# An antibody Fv against the HsdR N-terminal domain

The surface this antibody Fv covers is a patchwork of helix, strand and loop, with hydrophobic side chains lying among polar and charged ones. It belongs to a type I restriction enzyme HsdR N-terminal domain-containing protein from a Bacteroidales bacterium.

Target sequence: MQAKQGLEMSQIFDPIRKKYVARTPEEEVRQYIISLLLEKLLIPSSHIAVEQGFKYNDLQYRADIVVYDSHLTPVMLVECKAPSVSLSDSVIEQVVRYNFVLKVAYIMISNGNKTYLCKWNPQEEKYIFADDIPTYEQLNAQ

Starting Fv: VH: QVQLQQSGPELEKPGASVKISCKASGYTSLFTTMNWVKQSHGKSLEWIGLINVDLGTASYNQKFRGKATLTVDKSSSTAYMDLLSLTSEDSAVYFCARVNNFLDGNFYWGSGTPVTVSS VL: DIELTQSPAIMSASPGEKVTMTCSASSSNDDFHWYQQKSGTSPKRWIYDISNLDSGVPGRFSGSGSGNSYSLTISSVEAEDDATYYCQQRLFMTITFGSGTKVEIK

The predicted pose of the binder on its target:
Amino acid sequence: MQAKQGLEMSQIFDPIRKKYVARTPEEEVRQYIISLLLEKLLIPSSHIAVEQGFKYNDLQYRADIVVYDSHLTPVMLVECKAPSVSLSDSVIEQVVRYNFVLKVAYIMISNGNKTYLCKWNPQEEKYIFADDIPTYEQLNAQ
Amino acid sequence: QVQLQQSGPELEKPGASVKISCKASGYTSLFTTMNWVKQSHGKSLEWIGLINVDLGTASYNQKFRGKATLTVDKSSSTAYMDLLSLTSEDSAVYFCARVNNFLDGNFYWGSGTPVTVSS
Amino acid sequence: DIELTQSPAIMSASPGEKVTMTCSASSSNDDFHWYQQKSGTSPKRWIYDISNLDSGVPGRFSGSGSGNSYSLTISSVEAEDDATYYCQQRLFMTITFGSGTKVEIK
């Protein structure tokens, strides 16, 4: 009983990777976002990846959360920060720049207290802030 | 503009329980939480806890664990707070406040529910 | 647990005076805000993210902070500033309010 409770206090379950992971402030934010994607947006767990690596021009990238559409094409990337990290304009720009090479439709940035969503605007060839979170149906129509 | 309708004033005896409701009009977004705040007569604000309106998961101020229980009825857009084992120290105005952490994280407050516990 | 200690609890000021109130936090964090509450009303966010004035807040208000110490200053008080001011700090799934500073304008 106490050993199991101690494990649950130091670890948190990840339903995508199907294992317990270390409980850090950033991981708590990541797991909160995953719960919303599964329960609110009703995205199938098979279409969410966590800490997935990518390769582009011989450079290694890793996204915190990747959402795939029904054709298994990445459609949204989510960057999670610890709650103590301020989401200033410069932090948001750095996240967008880091993920720009993957050219997905949406980039979400969250520290659990604040969340920003950036949508690709093909006419202006840049990401702009969105004021609505897409449904999974809308993500599939990209 | 979010509008919140809280249940009316409560007058209770020590040892009783009370359930306060907070009905939201308007739509719920992905990052919406309902927060509960106690304000004793003319005194400071105390955060009691929050509940995610879609997940039904709650987080509590340690001071209020065992005193308050937060629930939500998603179909009626109504959040509830149960206060247990009332004492005169529970006499206060109880606010609900809707917070949309996607937009600006600001508190959109209800009008408050007075609870009086006569000793 | 986050603790916010506000001081003073009550202050009096005459119109035109400069007033400063402080809030000490047990941890430093940029997710720190000030709320104004007038008698008989719900609180209203006044200053967000330490130093940003919310919409409609007069320019005589300012917020600052470094480390664990935060302050709200009114450079020249007016009668309408008679209110109680609360600091607030947020951490993931946890929110704390300060005890409040009541400003009475004579």

On the target, the helical portion runs from P25 to K40, the strands supply M108 and K114 to L117, and loops add residues such as P83, N113 and I133. Numbering is sequential along each chain rather than by an antibody scheme. All structures and binding effects here are computed predictions, not experimental findings. Each trial modifies the baseline, the best design up to that point.

## Trial 1: Heavy F102I

As a result of heavy F102I, predicted affinity is lost. In CDR-H3, the phenylalanine lies against target T115, L117 and D131 to I133, whereas the isoleucine variant has no reliable pose. Hydrophobicity alone seems insufficient here, and branching near the backbone may fit poorly.

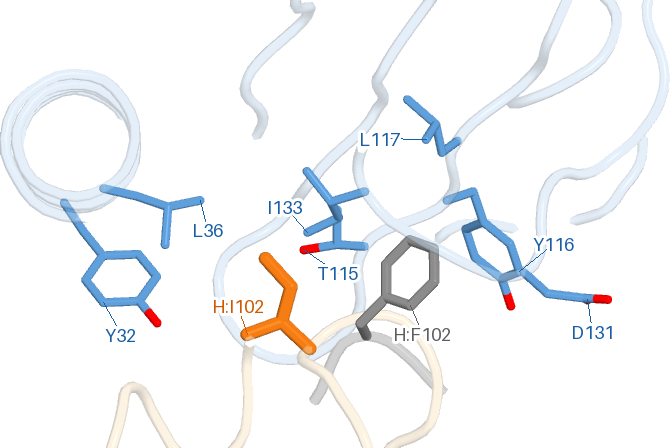
Heavy F102I near target T115, L117 and I133, with the old side chain gray, the new one orange and target residues blue. Dashes in these pictures mark polar contacts in a single prediction; only those that persist from model to model count as bonds in the text.

## Trial 2: Heavy L30K + N52Y

The heavy L30K + N52Y variant is predicted to engage the target less strongly than the baseline. L30 in CDR-H1 touches target L36, K40, L41 and I133, while N52 in CDR-H2 hydrogen-bonds to target Y32. The variant's placement is uncertain; lysine may be unwelcome beside target K40, or tyrosine too large.

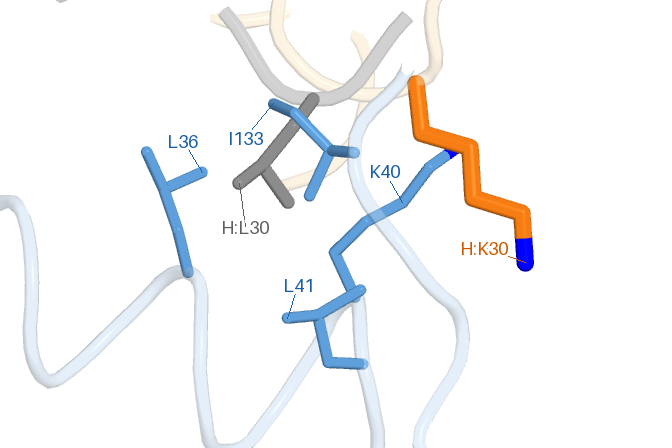
Heavy L30K, overlaid on the earlier pose, with target L36, K40, L41 and I133.

## Trial 3: Heavy D54Y + F102W + light N29Y

With heavy D54Y + F102W + light N29Y, modelled binding drops. No dependable pose emerges. Tyrosine cannot reproduce the salt bridge from heavy D54 to target K40, and the other substitutions add bulk, in CDR-H3 and where light N29 grazes target P83 and S84. Any could be responsible.

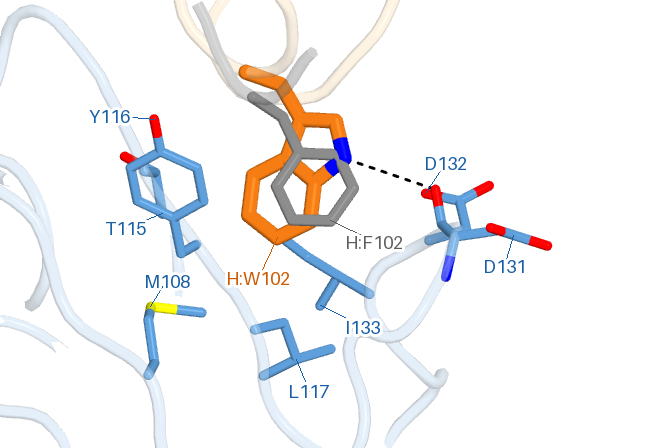
Heavy F102W with target T115, L117 and I133.

## Trial 4: Heavy N101Q + light R90L

After heavy N101Q + light R90L, predicted affinity is essentially neither gained nor lost. Heavy Q101 keeps the backbone hydrogen bond to target T115 and trades contact with target N113 for hydrogen bonds to Y32 and the G112 backbone. Light L90 makes a backbone hydrogen bond to target N113, and light D31 gains a salt bridge to target K114. These new bonds bring no evident advantage, and the baseline stands.

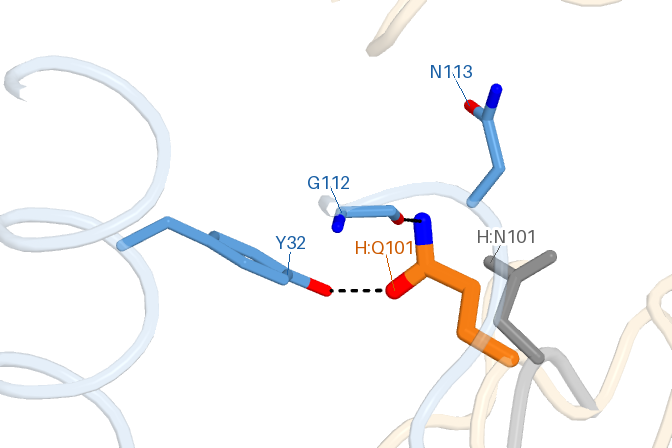
Heavy N101Q with target Y32, G112 and N113.

## Trial 5: Heavy F31T + F102H + light F92L

The heavy F31T + F102H + light F92L variant binds less strongly than the baseline in the model. Heavy F31 normally meets target I33, L36, M108, T115 and I133, and light F92 in CDR-L3 covers target E28, V29, Y32, P83 and G112. Replacing three phenylalanines plausibly removes too much nonpolar surface, and the complex cannot be placed reliably.

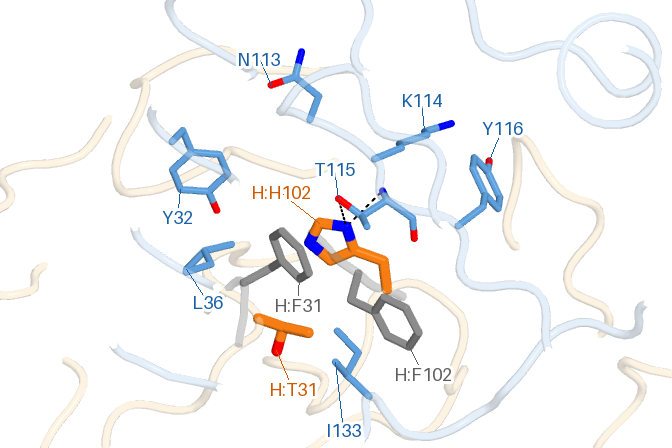
Heavy F102H and F31T with target L36, T115 and I133.

## Trial 6: Heavy L30A + light D30N + T94P

On trying heavy L30A + light D30N + T94P, computed binding falls. Alanine shortens a hydrophobic contact, asparagine alters the hydrogen-bond partner of target S86, and proline constrains CDR-L3 at a position with no regular target contact. The pose is unresolved, and so is the cause.

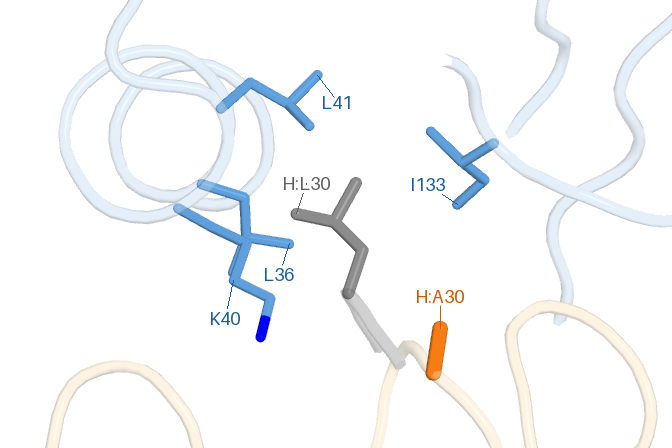
Heavy L30A, overlaid on the earlier pose, with target L36, K40, L41 and I133.

## Trial 7: Heavy N52W + D54W

Heavy N52W + D54W costs predicted affinity. Large rings replace the small polar partners of target Y32 and K40, and no trustworthy pose results. Crowding and the missing salt bridge are both plausible explanations.

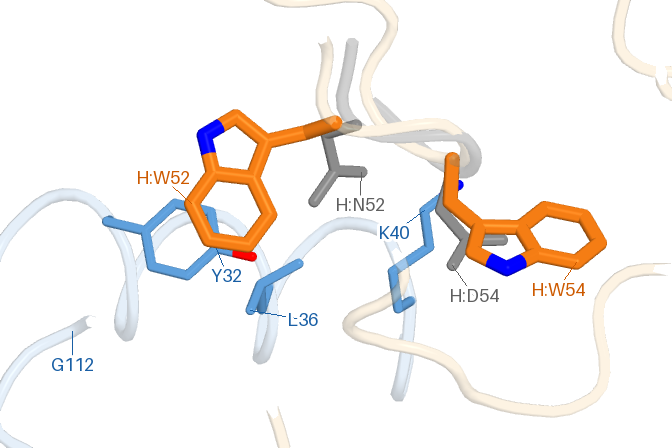
Heavy N52W and D54W with target Y32, L36 and K40.

## Trial 8: Heavy F31H + light F92W

The heavy F31H + light F92W variant is expected to hold the target less strongly than the baseline. Both positions stay aromatic, yet the docking becomes uncertain. Histidine may be too polar for target L36 and M108, or tryptophan too broad between target V29 and P83.

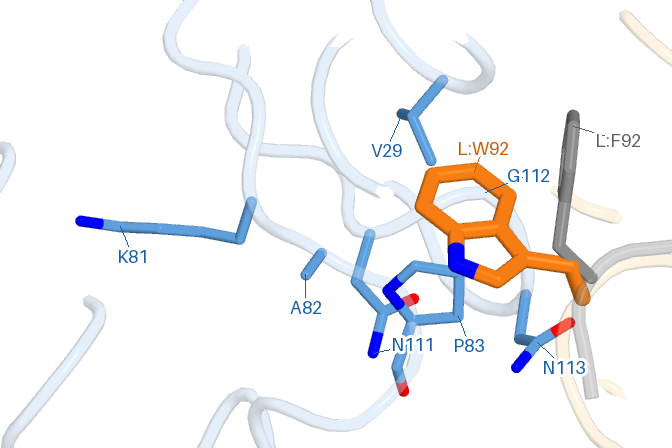
Light F92W, overlaid on the earlier pose, with target V29, P83 and G112.

## Trial 9: Heavy T33Q + light N29S + L91Y

With heavy T33Q + light N29S + L91Y, modelled binding rises, and all three enter the baseline. Light L91 only brushes target N113, whereas Y91 rests against target P83 and S84. Heavy Q33 just reaches target Y32, where threonine had no lasting contact, and light S29 remains marginal beside target P83. Rings stack well on proline, making Y91 a plausible contributor, though its effect is not isolated.

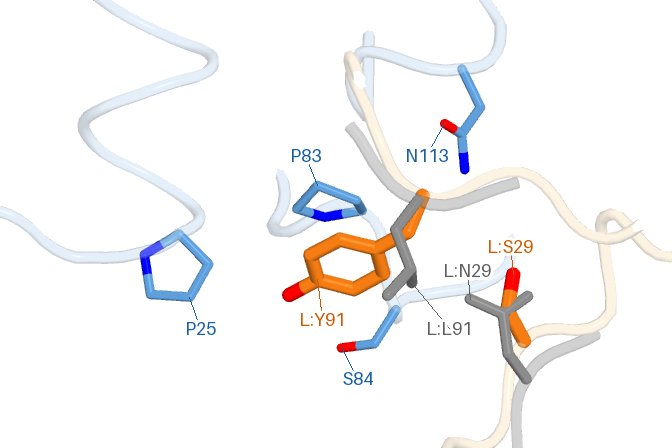
Light L91Y and N29S with target P25, P83, S84 and N113.

## Trial 10: Heavy L55D + light R90T

As a result of heavy L55D + light R90T, much predicted affinity is lost. Heavy L55 in CDR-H2 lies along the target helix at Y32, S35, L36 and E39, while light R90 only skims target N113 and K114. The variant lacks a credible pose. Aspartate would remove nonpolar contact and bring negative charge near target E39.

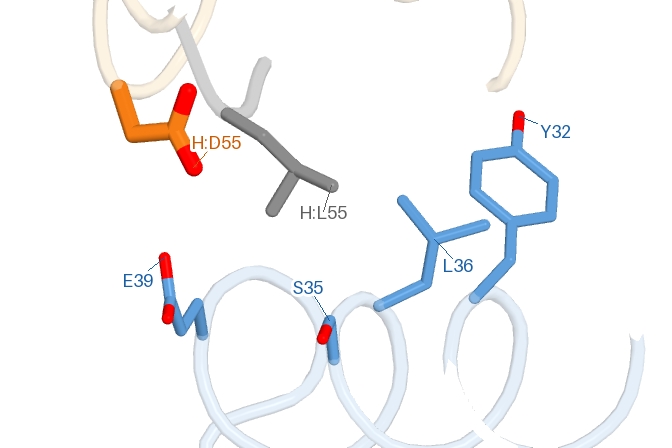
Heavy L55D, overlaid on the earlier pose, with target Y32, S35, L36 and E39.

## Trial 11: Heavy L55N

The heavy L55N variant is predicted to engage the target far less strongly than the baseline. Its position on the target is again uncertain. Since asparagine is neutral and near leucine in size, the common problem with aspartate is probably polarity against target Y32 and L36, more than charge.

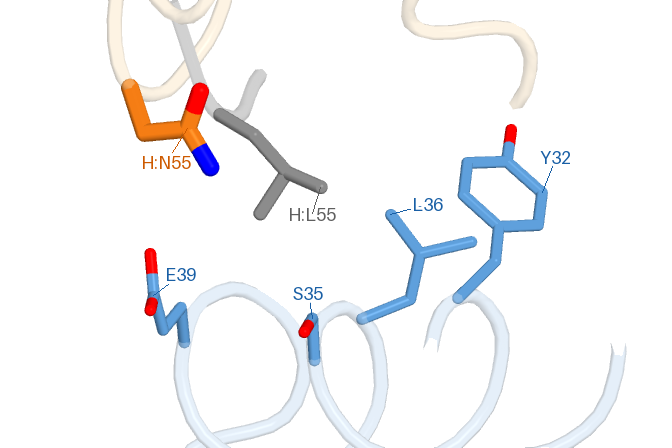
Heavy L55N, overlaid on the earlier pose, with target Y32, S35, L36 and E39.

## Trial 12: Heavy F31V

On trying heavy F31V, computed binding drops. Valine keeps none of the ring's contacts, including target L36, M108 and I133. The binder shifts, heavy N52 loses its hydrogen bond to target Y32, and heavy L55 leaves target Y32 and L36. The phenylalanine appears to anchor the neighbouring loop as well as its own.

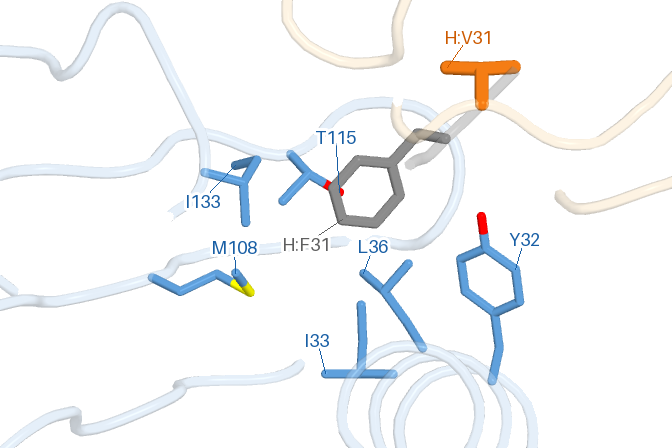
Heavy F31V with target Y32, L36, M108 and I133.

## Trial 13: Heavy F102L + light Y91L

Heavy F102L + light Y91L brings a large loss of predicted affinity. Leucines replace the rings facing target T115, L117 and I133 on one side and P83 and S84 on the other. With no secure pose, the loss cannot be assigned to either.

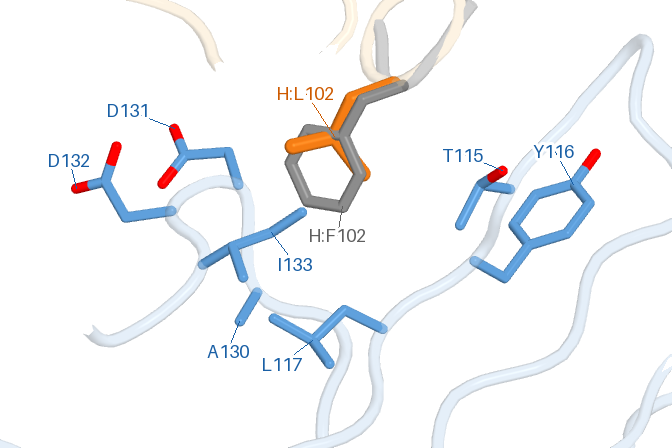
Heavy F102L with target T115, L117 and I133.

## Trial 14: Heavy N52V

The heavy N52V variant is predicted to engage the target far more strongly, and becomes the baseline. Valine exchanges a hydrogen bond to target Y32 for nonpolar contact with it, while light D31 loses its hydrogen bond to target N113. A compact hydrophobic group probably suits the tyrosine ring better than an amide that must shed water to bind.

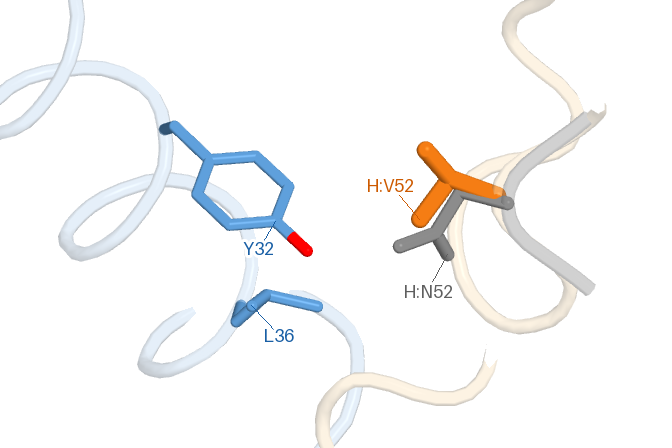
Heavy N52V with target Y32 and L36.

## Trial 15: Heavy F102L + D104E

With heavy F102L + D104E, modelled binding rises, and both are carried forward. Leucine keeps target T115 and I133 but gives up Y116, L117 and D131, and heavy 104 has no persistent contact either way. The contacts do not explain the gain. Unlike in trial 13, heavy L102 is now accompanied by heavy V52, heavy E104 and light Y91, so context may matter.

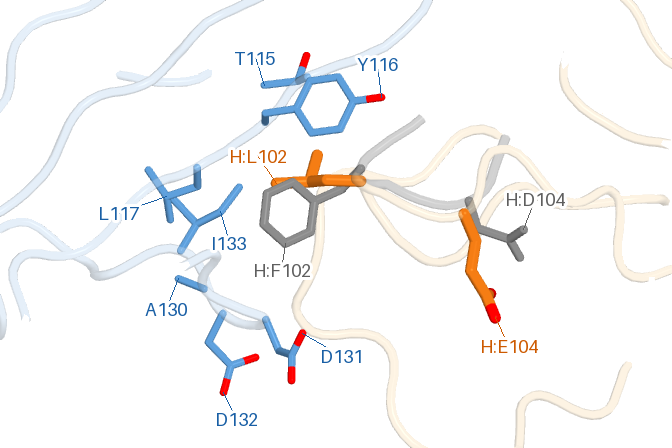
Heavy F102L and D104E with target T115, L117 and I133.

## Trial 16: Heavy L102G + light S29A + D49E

As a result of heavy L102G + light S29A + D49E, predicted affinity falls steeply. Glycine loses target I133 and only grazes K114 and T115. Alanine cannot make the hydrogen bond that light S29 now forms with target N113. Light E49 preserves the CDR-L2 salt bridge to target K114, but light D31 loses its own, and light R90 and M93 part from target N113 and Y32 respectively. The damage may be cumulative.

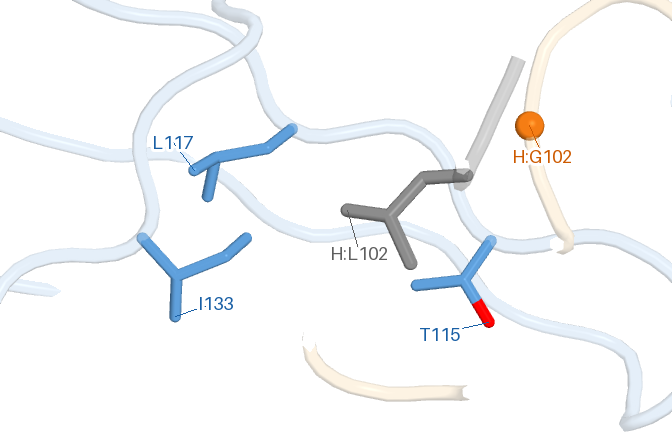
Heavy L102G with target T115, L117 and I133.

## Trial 17: Heavy D54P + light S28L

The heavy D54P + light S28L variant binds far less strongly than the baseline in the model. Proline removes the salt bridge to target K40, and leucine loses serine's faint contact with target S84. The binder shifts, separating heavy Q33 and L55 from target Y32 and light R90 from target N113. Lost charge pairing or a constrained CDR-H2 could be responsible, though the substitutions are not tested separately.

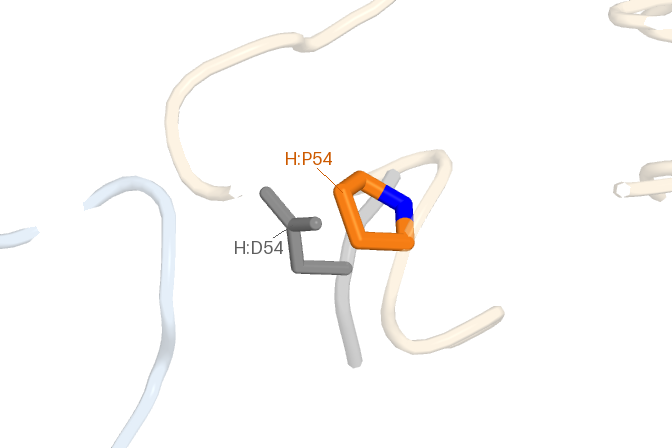
Heavy D54P, with the old binder overlaid on the new pose and no target residue near enough to draw.

## The resulting design

The best design comes from trial 15 and carries heavy T33Q + N52V + F102L + D104E and light N29S + L91Y. It is predicted to bind far better than the starting Fv, with a confidently modelled interface.

Final Fv: VH: QVQLQQSGPELEKPGASVKISCKASGYTSLFTQMNWVKQSHGKSLEWIGLIVVDLGTASYNQKFRGKATLTVDKSSSTAYMDLLSLTSEDSAVYFCARVNNLLEGNFYWGSGTPVTVSS VL: DIELTQSPAIMSASPGEKVTMTCSASSSSDDFHWYQQKSGTSPKRWIYDISNLDSGVPGRFSGSGSGNSYSLTISSVEAEDDATYYCQQRYFMTITFGSGTKVEIK

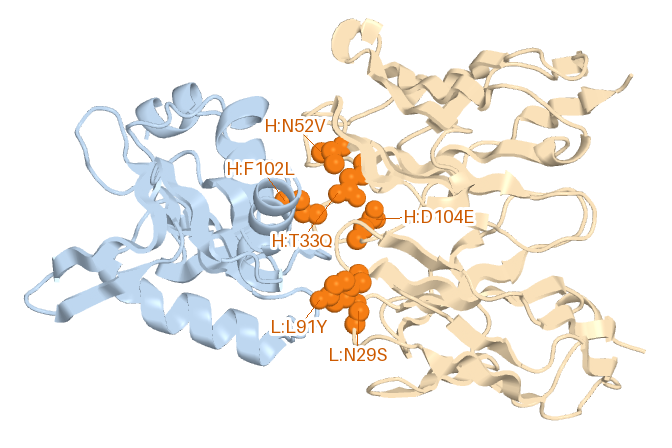
The final complex, with the target pale blue, the binder pale orange and side chains that differ from the start as orange spheres.

## What the target wants

The predictions favor hydrophobic coverage around target Y32 and L36: a phenylalanine at heavy 31, a compact valine at heavy 52 and a leucine at heavy 55. These preferences have the clearest support, each resting on a single substitution. Heavy 102 suits phenylalanine or, in the final setting, leucine against target T115 and I133. Light Y91 and F92 provide rings around target P83, although they are only varied in combinations.

Polar partners complete the modelled interface. Heavy D54 pairs with target K40, and light D31 and D49 with target K114. Heavy Q33, light S29 and light D30 hydrogen-bond to target Y32, N113 and S86 respectively.

The predictions disfavor polar residues at heavy 55, a small side chain at heavy 31 and isoleucine at heavy 102. Less directly, they argue against glycine at heavy 102, large rings at heavy 52 and removing the acid at heavy 54. Extra hydrogen bonds alone do not ensure a predicted gain.